# Side-chain replacements in a minibinder against a DUF5655 protein

An aspartate sits at the heart of this binding site, on a helix that runs between an acidic patch and the exposed edge of a hydrophobic strand. It belongs to our target, a DUF5655 domain-containing protein from the Bacteroidota/Chlorobiota group.

Target sequence: MNTFALEIWDDEGRKCSFYSVRRIHASENETDLFFNKYDQLPEYKRAAQQLLSFILDSIGDEHGAIDALFNRFENEVTGLPNKGRVQIGALVFLYPNFPLRLYALRIKNREDLVVLFNGGVKSAQTNQASSGLNIKWREACRFAQRIEEALRTREIIVDAKNRKLKSSDNSSEIIL

Starting minibinder, 63 residues: MISIKNMTVEEFRKVFRKEYKEFKKFVKENKDIVENYATVYDKDGIKLEAKIDGEWKLIVHFS

Predicted complex (target, then binder):
């Protein structure tokens, strides 16, 4: 049984709060693992910094989780950053063949709550890199399916007023 | 230009948020001359730009 905690990753944005998932025995959530991994790889460090600012600025502060920024559909999840060039007011994304993907779930019918998962290198030159991303995609889909089930059955509830997810049993942690 | 090559994720997160907030303050304080603004993500890094007098001006560059 692969239980996980659903925890706040960043809630300082004006338009969107972000959660991530942490495997119960892990010291870091999946999204921190992603950014810490690519921060240490010179080839991908610039892309990781760009993706981080895209999440915090373009999604978190400026626009929220709008459809134009969540247009890379991958079954239950969306890959970030968006595909293609997007100009939405203050946003210009001009980096074709962006080398990283980070998987995310938008909370249904909201532009202000997102769960981030893990990801990896998309434009891989080797089968090993492509296989690694596929693993992270399948894991993200499983997390997303469990989260969507928990919302459907009201194991977790959207606290719309405070832009938060809450356990229905009033636990301080959300364990799924 | 702000060099970010040697920043950790946590250092970058803090620096970017500070500079973005200051950039938005600049845009607000100069709304009579700033026609538009943009965040540009390209191979040269992250650029915070403002359109002034018909021209896009680079205000902050994270590289």
């Amino acid at each position: 049984m692969n239980t996980f905690a659903l925890e706040i990753w960043d809630d300082e944005g004006r338009k969107c709060s972000f959660y991530s998932v942490r495997r119960i025995h892990a010291s870091e959530n999946e999204t921190d693992l992603f950014f810490n991994k690519y921060d240490q790889l010179p080839e991908y460090k610039r892309a990781a910094q760009q993706l981080l600012s895209f999440i915090l600025d373009s999604i978190g502060d400026e626009h929220g989780a709008i459809d134009a920024l969540f247009n890379r559909f991958e079954n239950e999840v969306t890959g970030l950053p968006n595909k293609g060039r997007v100009q939405i007011g203050a946003l210009v994304f001009l980096y074709p063949n962006f080398p990283l993907r980070l998987y995310a779930l938008r909370i249904k019918n909201r532009e202000d709550l997102v769960v981030l998962f893990n990801g990896g290198v998309k434009s891989a030159q080797t089968n090993q890199a492509s296989s690694g991303l596929n693993i992270k995609w399948r894991e993200a889909c499983r997390f997303a399916q469990r989260i969507e089930e928990a919302l459907r059955t009201r194991e977790i509830i959207v606290d719309a007023k405070n832009r938060k997810l809450k356990s229905s049993d009033n636990s301080s942690e959300i364990i799924l | 230009m702000i060099s970010i090559k040697n920043m950790t994720v946590e250092e970058f997160r803090k620096v970017f948020r500070k500079e973005y907030k200051e950039f938005k303050k600049f845009v607000k304080e100069n709304k009579d001359i700033v026609e538009n603004y943009a965040t540009v993500y390209d191979k040269d890094g992250i650029k915070l730009e403002a359109k002034i007098d018909g021209e896009w001006k680079l205000i902050v560059h994270f590289s």

All structures and binding outcomes here come from computation, and none has been measured.

That aspartate is the target's Asp57. The binder's first helix lies across the helix that carries it and reaches the target's Asp10, Glu12 and Glu62. The binder's first strand pairs, backbone to backbone, with the target segment from Ala90 to Leu94. Each design below is built on the best one so far, called the working design, and compared with it. Replacements are always in the binder.

## K24W and T39I

With K24W and T39I, the design is far inferior to the start by the score. Originally, Lys24 in the binder's helix forms a salt bridge with target Glu62, and Thr39 in its strand hydrogen-bonds to target Asp57. Tryptophan has no charge and isoleucine no hydroxyl, so both acids may lose a partner. The new complex cannot be modelled reliably, and neither replacement can be singled out.

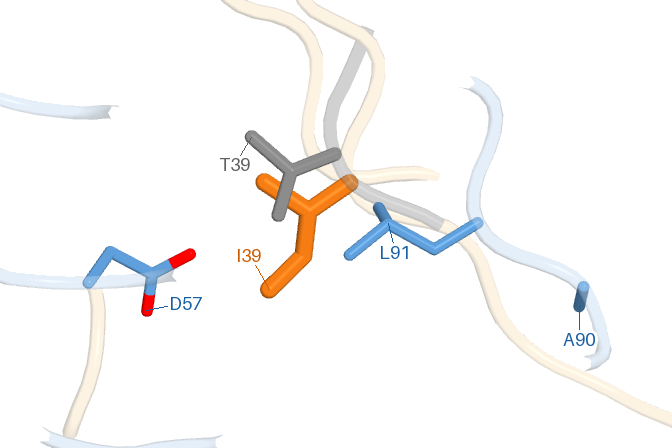
T39I, with the old side chain in gray, the new one in orange, and target Asp57, Ala90 and Leu91 in blue. In every panel, a dashed line is a polar contact in that particular model; only those that persist from model to model count as bonds in the text.

## M7E and Y41W

The design combining M7E and Y41W underperforms the start severely in silico. Binder Met7, in a loop, makes a backbone hydrogen bond to target Lys45. Binder Tyr41 fits between the target's helix and strand, among Gln50, Ser53, Phe54, Leu91 and Phe93. Tryptophan may be too bulky there, but with two changes and no trustworthy placement of the binder, that remains a guess.

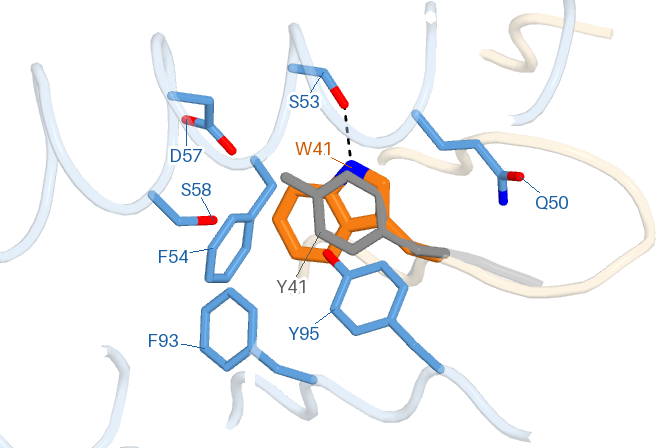
Y41W among target residues including Gln50, Ser53, Phe54 and Phe93.

## V9I

V9I outperforms the start in silico. Valine at this helix position rests against target Phe35 and Asp39. Isoleucine keeps those contacts and the backbone hydrogen bond to Asp39, and also reaches target Gln49 and Leu52. The extra carbon probably fills space that valine leaves empty. This becomes the working design.

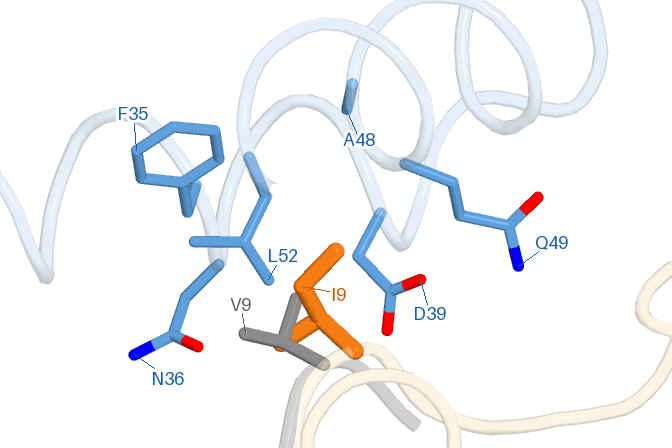
V9I beside target Phe35, Asp39, Gln49 and Leu52.

## A38K

A38K is superior to the working design by the score. Alanine in the binder's first strand only grazes target Ala90 and Val92, whereas lysine lies against Val92. Elsewhere, binder Tyr20 gains contact with target Asp61, and binder Tyr41 a hydrogen bond to target Ser53. Lysine may help through both its hydrocarbon stem and its positive charge, since much of the site is acidic. Lys38 is carried forward with Ile9.

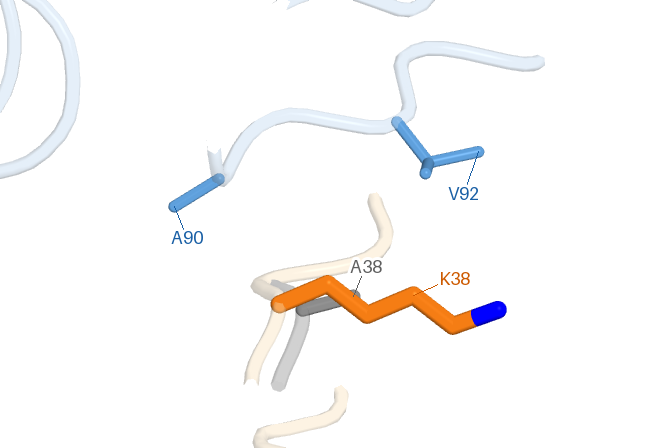
A38K next to target Ala90 and Val92.

## I9M and K24E

Together, I9M and K24E underperform the working design by a wide margin in silico. Methionine retains isoleucine's contacts and adds target Ala48. At binder position 24, the salt bridge to target Glu62 gives way to two neighbouring negative charges, although the glutamate does pair with target Arg14. Repulsion is a plausible cause, but this design alone cannot separate the replacements. Neither is kept.

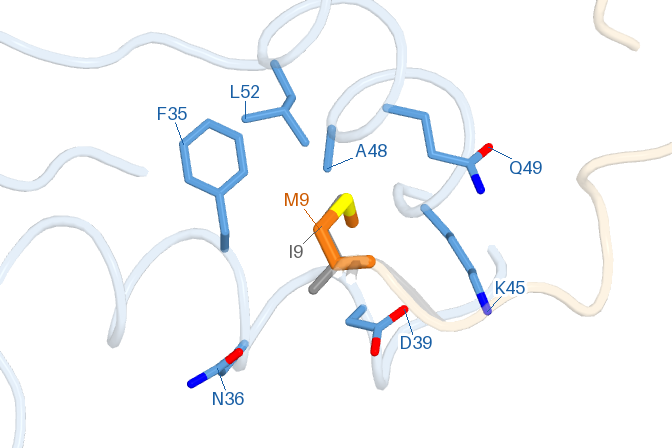
I9M with target Phe35, Asp39, Ala48, Gln49 and Leu52.

## K38E

By the score, K38E is far inferior, so lysine stays. Glutamate still lies against target Val92 and even adds Ala90, while binder Arg17 loses target Leu56 and binder Tyr41 loses its hydrogen bond to target Ser53. Local packing does not explain so large a drop. More likely, a negative charge is unwelcome on a strand approaching the target's Asp57, Asp61 and Glu62.

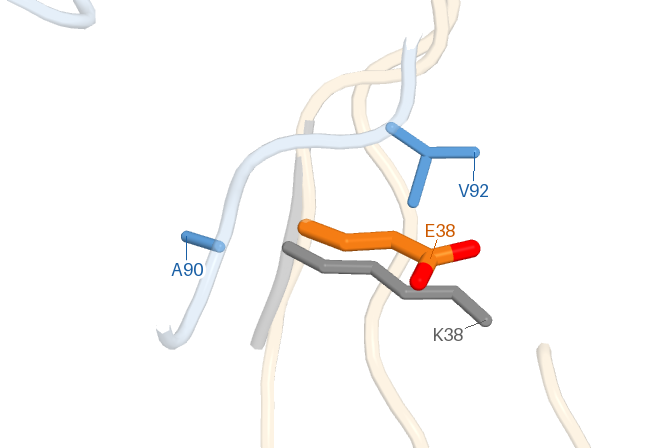
K38E alongside target Ala90 and Val92.

## I9M

On its own, I9M is about level with the working design by the score, and Ile9 remains. Methionine again adds target Ala48 to the contacts isoleucine makes, so either side chain seems to fill the space adequately. The comparison also points to K24E as the source of the large loss when the two were combined.

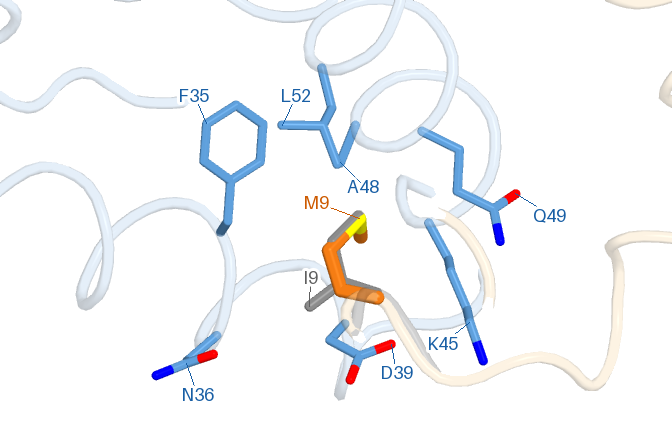
I9M near target Phe35, Ala48, Gln49 and Leu52.

## K5Q

K5Q makes little difference in silico and is not adopted. Lysine in this binder loop only brushes target Lys45, and glutamine is similarly loose against target Lys45 and Arg46. Removing a positive charge near basic residues could help in principle, but the position appears too peripheral.

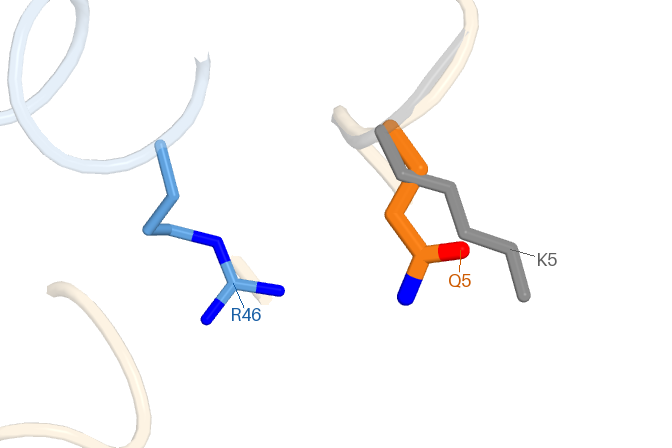
K5Q near target Arg46.

## Y20K and K38R

The design with Y20K and K38R outperforms the working design in silico. Tyr20 in the binder's helix hydrogen-bonds to target Asp57 and Glu62. Lysine forms salt bridges with both, while giving up packing against target Asp61 and Glu62. On the binder's strand, Arg38 keeps the positive charge and covers target Ala90 as well as Val92. Either change could account for the gain, and both enter the working design.

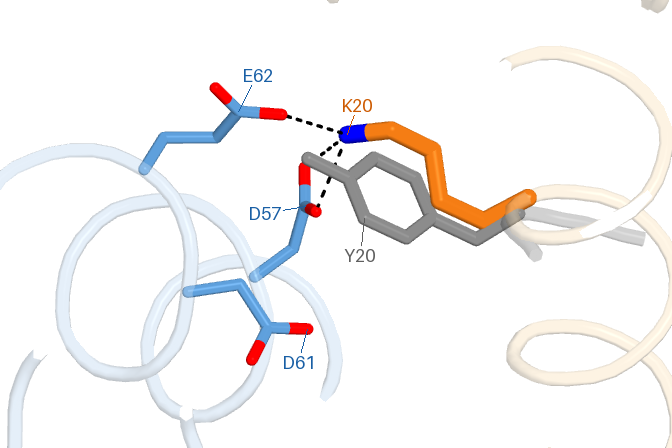
Y20K facing target Asp57, Asp61 and Glu62.

## F16Y

F16Y roughly ties with the working design by the score. Either ring, projecting from the binder's helix, lies over target Ser53 and Asp57, and tyrosine adds hydrogen bonds to both. Polar groups must shed water to bond with each other, which may cancel the benefit. Phe16 is retained.

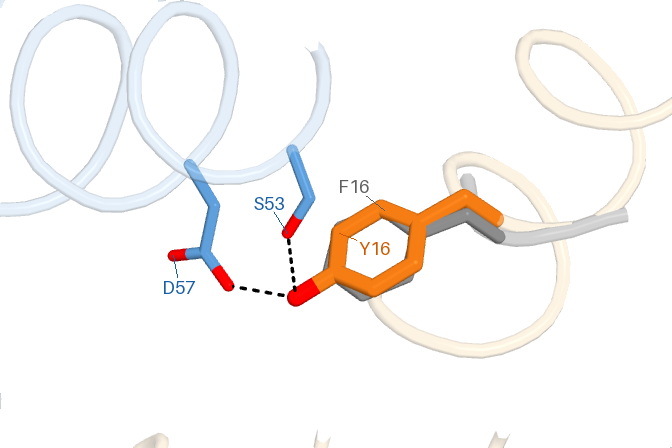
F16Y over target Ser53 and Asp57.

## R38L and D42P

Combining R38L with D42P gives a design that is inferior by the score. Leucine touches target Ala90 but not Val92. Proline, in the loop after the binder's first strand, keeps the backbone hydrogen bond to target Gln50 but loses target Leu94. A new backbone bond between binder Tyr41 and target Tyr95 does not compensate. The result fits a preference for positive charge at position 38, though proline may share the blame. Both are set aside.

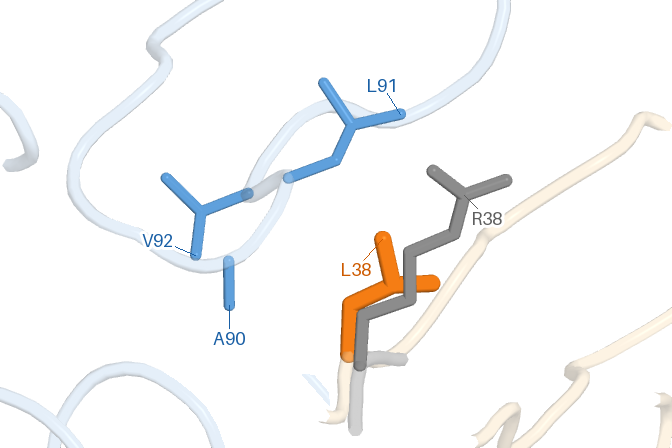
R38L beside target Ala90, Leu91 and Val92.

## Y41F

Y41F performs about as well as the working design in silico. Phenylalanine gives up the hydroxyl's hydrogen bonds to target Ser53 and Phe54, yet preserves the ring's packing and the backbone pairing with target Val92 and Leu94. We can infer that the fit of the ring matters more than the hydroxyl. The working design keeps Tyr41.

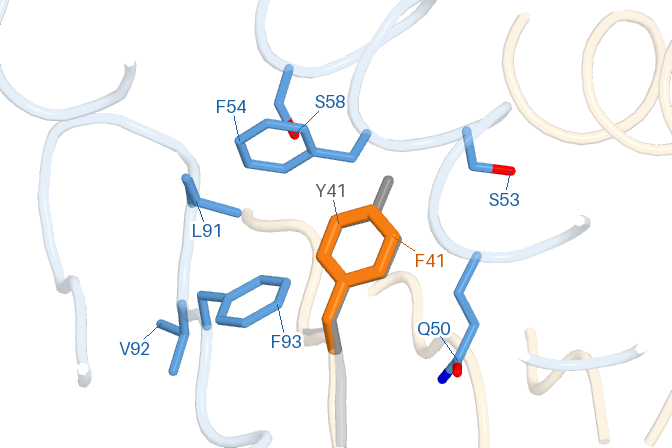
Y41F surrounded by target Gln50, Ser53, Phe54, Leu91 and Phe93.

## F12A and K43L

F12A and K43L together underperform in silico and are dropped. Phe12 in the binder's helix covers target Gln49, Leu52 and Ser53, whereas alanine hardly reaches Gln49. Binder Phe16 picks up Gln49 and Leu52 but leaves target Asp57, and binder Ile9 and Arg13 both lose Leu52.

In the binder's loop, Leu43 keeps target Tyr95 and adds Pro96, but loses the backbone hydrogen bond to target Arg46. The gap left by the missing ring seems the likelier cause, although it is not tested alone.

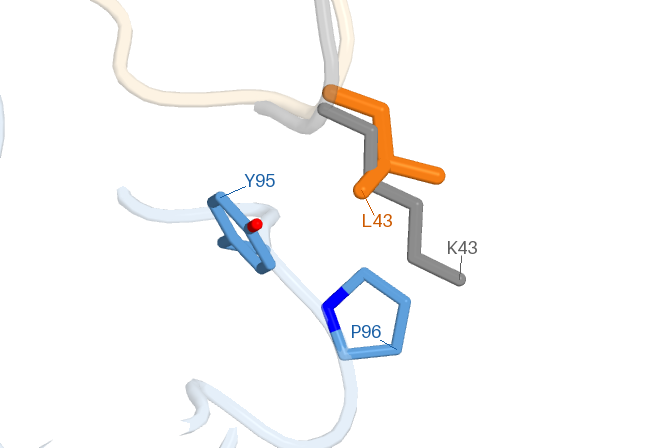
K43L next to target Tyr95 and Pro96.

## D42S

With D42S, the score is essentially unchanged, and Asp42 stays. Serine makes the same backbone hydrogen bond to target Gln50 and the same contact with target Leu94. This binder loop position apparently has no need of a negative charge.

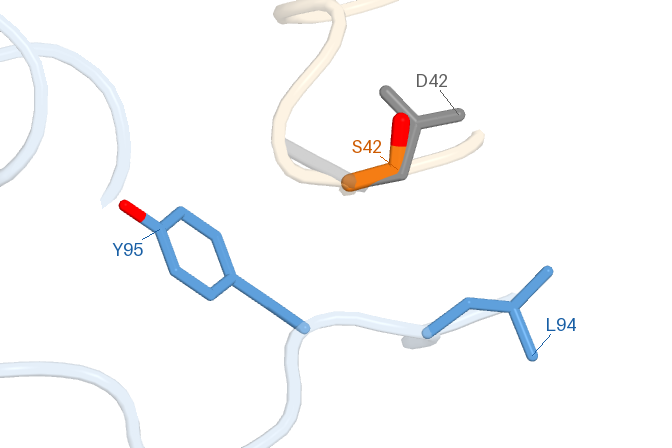
D42S near target Leu94 and Tyr95.

## F62L

F62L is on a par with the working design in silico. The position lies in the binder's third strand, where neither side chain makes lasting contact with the target. Exchanging one hydrophobic residue for another there presumably leaves the interface alone. The replacement is not carried forward.

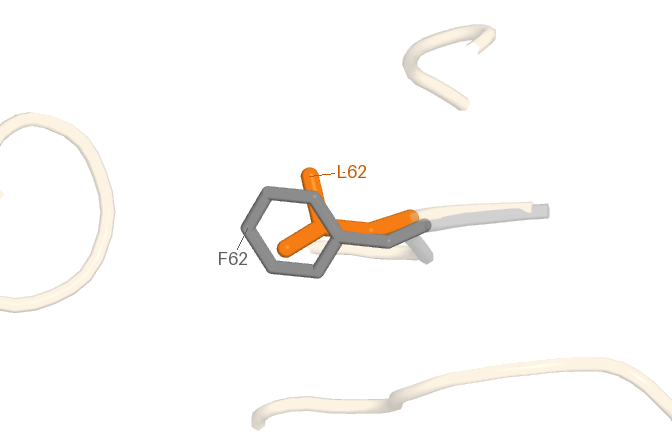
F62L, with no target residue close enough to be drawn.

## V40D

V40D is inferior by the score, so valine remains. Val40 in the binder's first strand sits against target Val92, while aspartate only skims target Val92 and Leu94. Binder Tyr41 also trades a hydrogen bond to target Ser53 for one to Ser58. Valine favors strands and suits nonpolar neighbours. Aspartate does neither, which probably explains the loss.

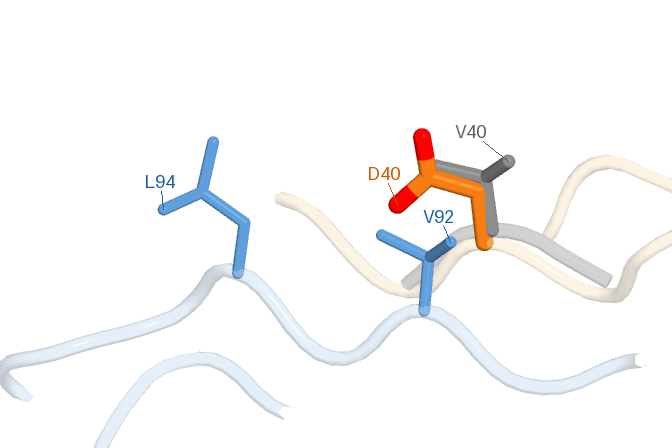
V40D opposite target Val92 and Leu94.

## R13H and K43V

The pair R13H and K43V comes out about even with the working design by the score. In the binder's helix, histidine keeps target Leu52 and Leu56 but loses the salt bridge to target Asp10. Valine preserves the loop's contacts with target Arg46 and Tyr95.

Binder Arg17 also loses target Asp10 and Leu56, binder Ile9 loses target Phe35, and binder Met7 gains a backbone hydrogen bond to target Gln49. Pairing with Asp10 thus looks dispensable, unless other changes offset its loss. Neither replacement is kept.

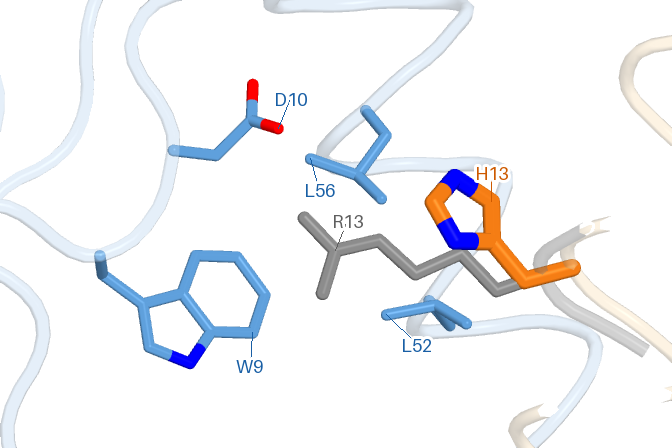
R13H with target Trp9, Asp10, Leu52 and Leu56.

## T8Y

T8Y underperforms the working design in silico and is discarded. Threonine, just before the binder's helix, has only glancing contact with target Asp39 and Lys45. Tyrosine settles against Asp39, but binder Ile4 loses its packing and backbone hydrogen bond with target Gln49, which now bonds to binder Met7. Binder Arg38 also loses target Ala90. The large ring may rearrange the loop at a cost greater than its own contact repays.

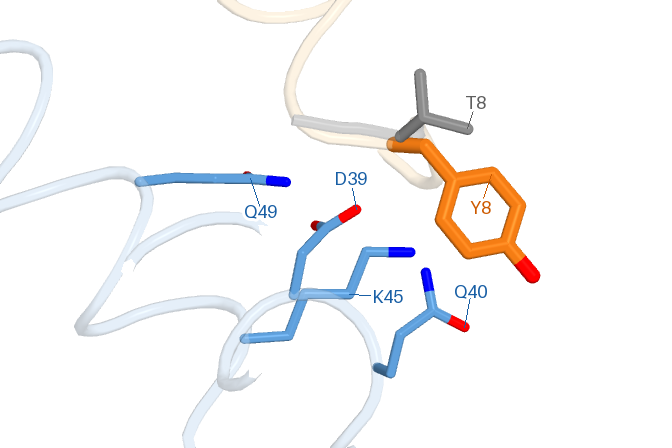
T8Y near target Asp39, Gln40, Lys45 and Gln49.

## R17T and I46S

The design carrying R17T and I46S is inferior by the score. Arg17 reaches from the binder's helix to form salt bridges with target Asp10 and Glu12 and to touch Leu56, while threonine holds none of these. In the binder's second strand, serine largely loses isoleucine's contact with target Gln50, and binder Tyr41 loses Gln50 too. Binder Met7 gains a backbone hydrogen bond to target Gln49. Both replacements shorten an interface side chain, so either could be responsible, and neither is adopted.

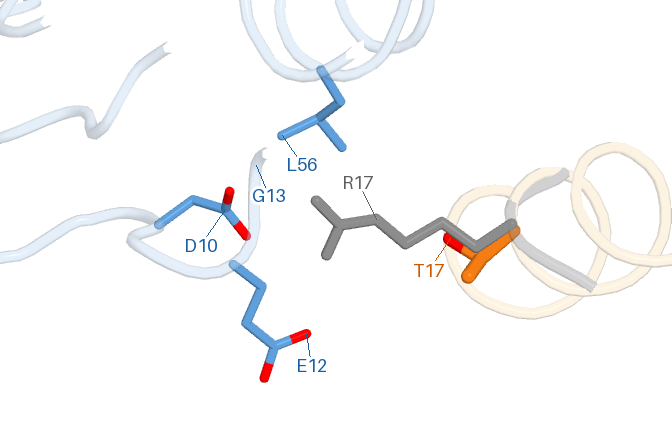
R17T facing target Asp10, Glu12, Gly13 and Leu56.

## The resulting design

The best design overall is the one formed by adding Y20K and K38R. It differs from the start by V9I, Y20K and A38R, is far superior to it by the score, and has a confidently predicted interface.

Final sequence: MISIKNMTIEEFRKVFRKEKKEFKKFVKENKDIVENYRTVYDKDGIKLEAKIDGEWKLIVHFS

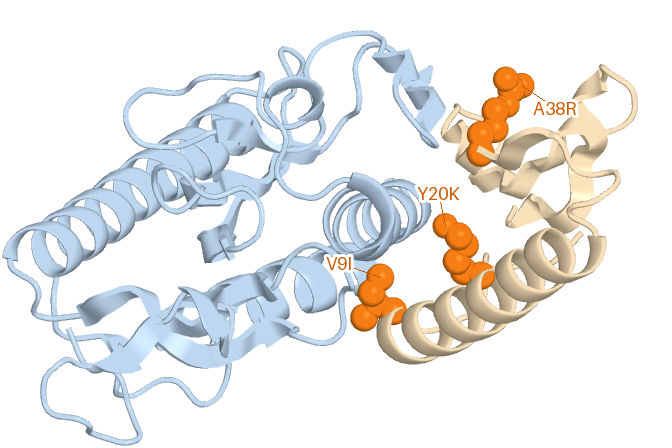
The whole final complex, with the target in pale blue, the binder in pale orange, and side chains that differ from the start as orange spheres.

## What this target wants from a binder

The predictions favor positive charge facing the target's acidic patch. Binder Lys20 pairs with target Asp57 and Glu62, binder Lys24 with Glu62, and binder Arg17 with target Asp10 and Glu12. A long basic side chain is also favored at binder position 38, although it forms no salt bridge in the models.

Along the target's helices, the predictions favor close hydrophobic packing: isoleucine or methionine at binder position 9, aromatic rings at 12 and 16, and tyrosine or phenylalanine at 41. The binder's first strand pairs with the target's strand through the backbone of positions 39 and 41, with valine preferred to aspartate between them. Support for keeping binder Phe12, Arg17, Thr39 and Ile46 is less direct, because each is replaced only alongside another residue.

The predictions disfavor acidic side chains at binder positions 24, 38 and 40, tyrosine at 8, and possibly tryptophan at 41. Extra contacts alone, as with binder Met9 or Tyr16, bring no clear gain in predicted binding. The favored designs match the target's charge and fill its nonpolar spaces while leaving neighbouring contacts intact.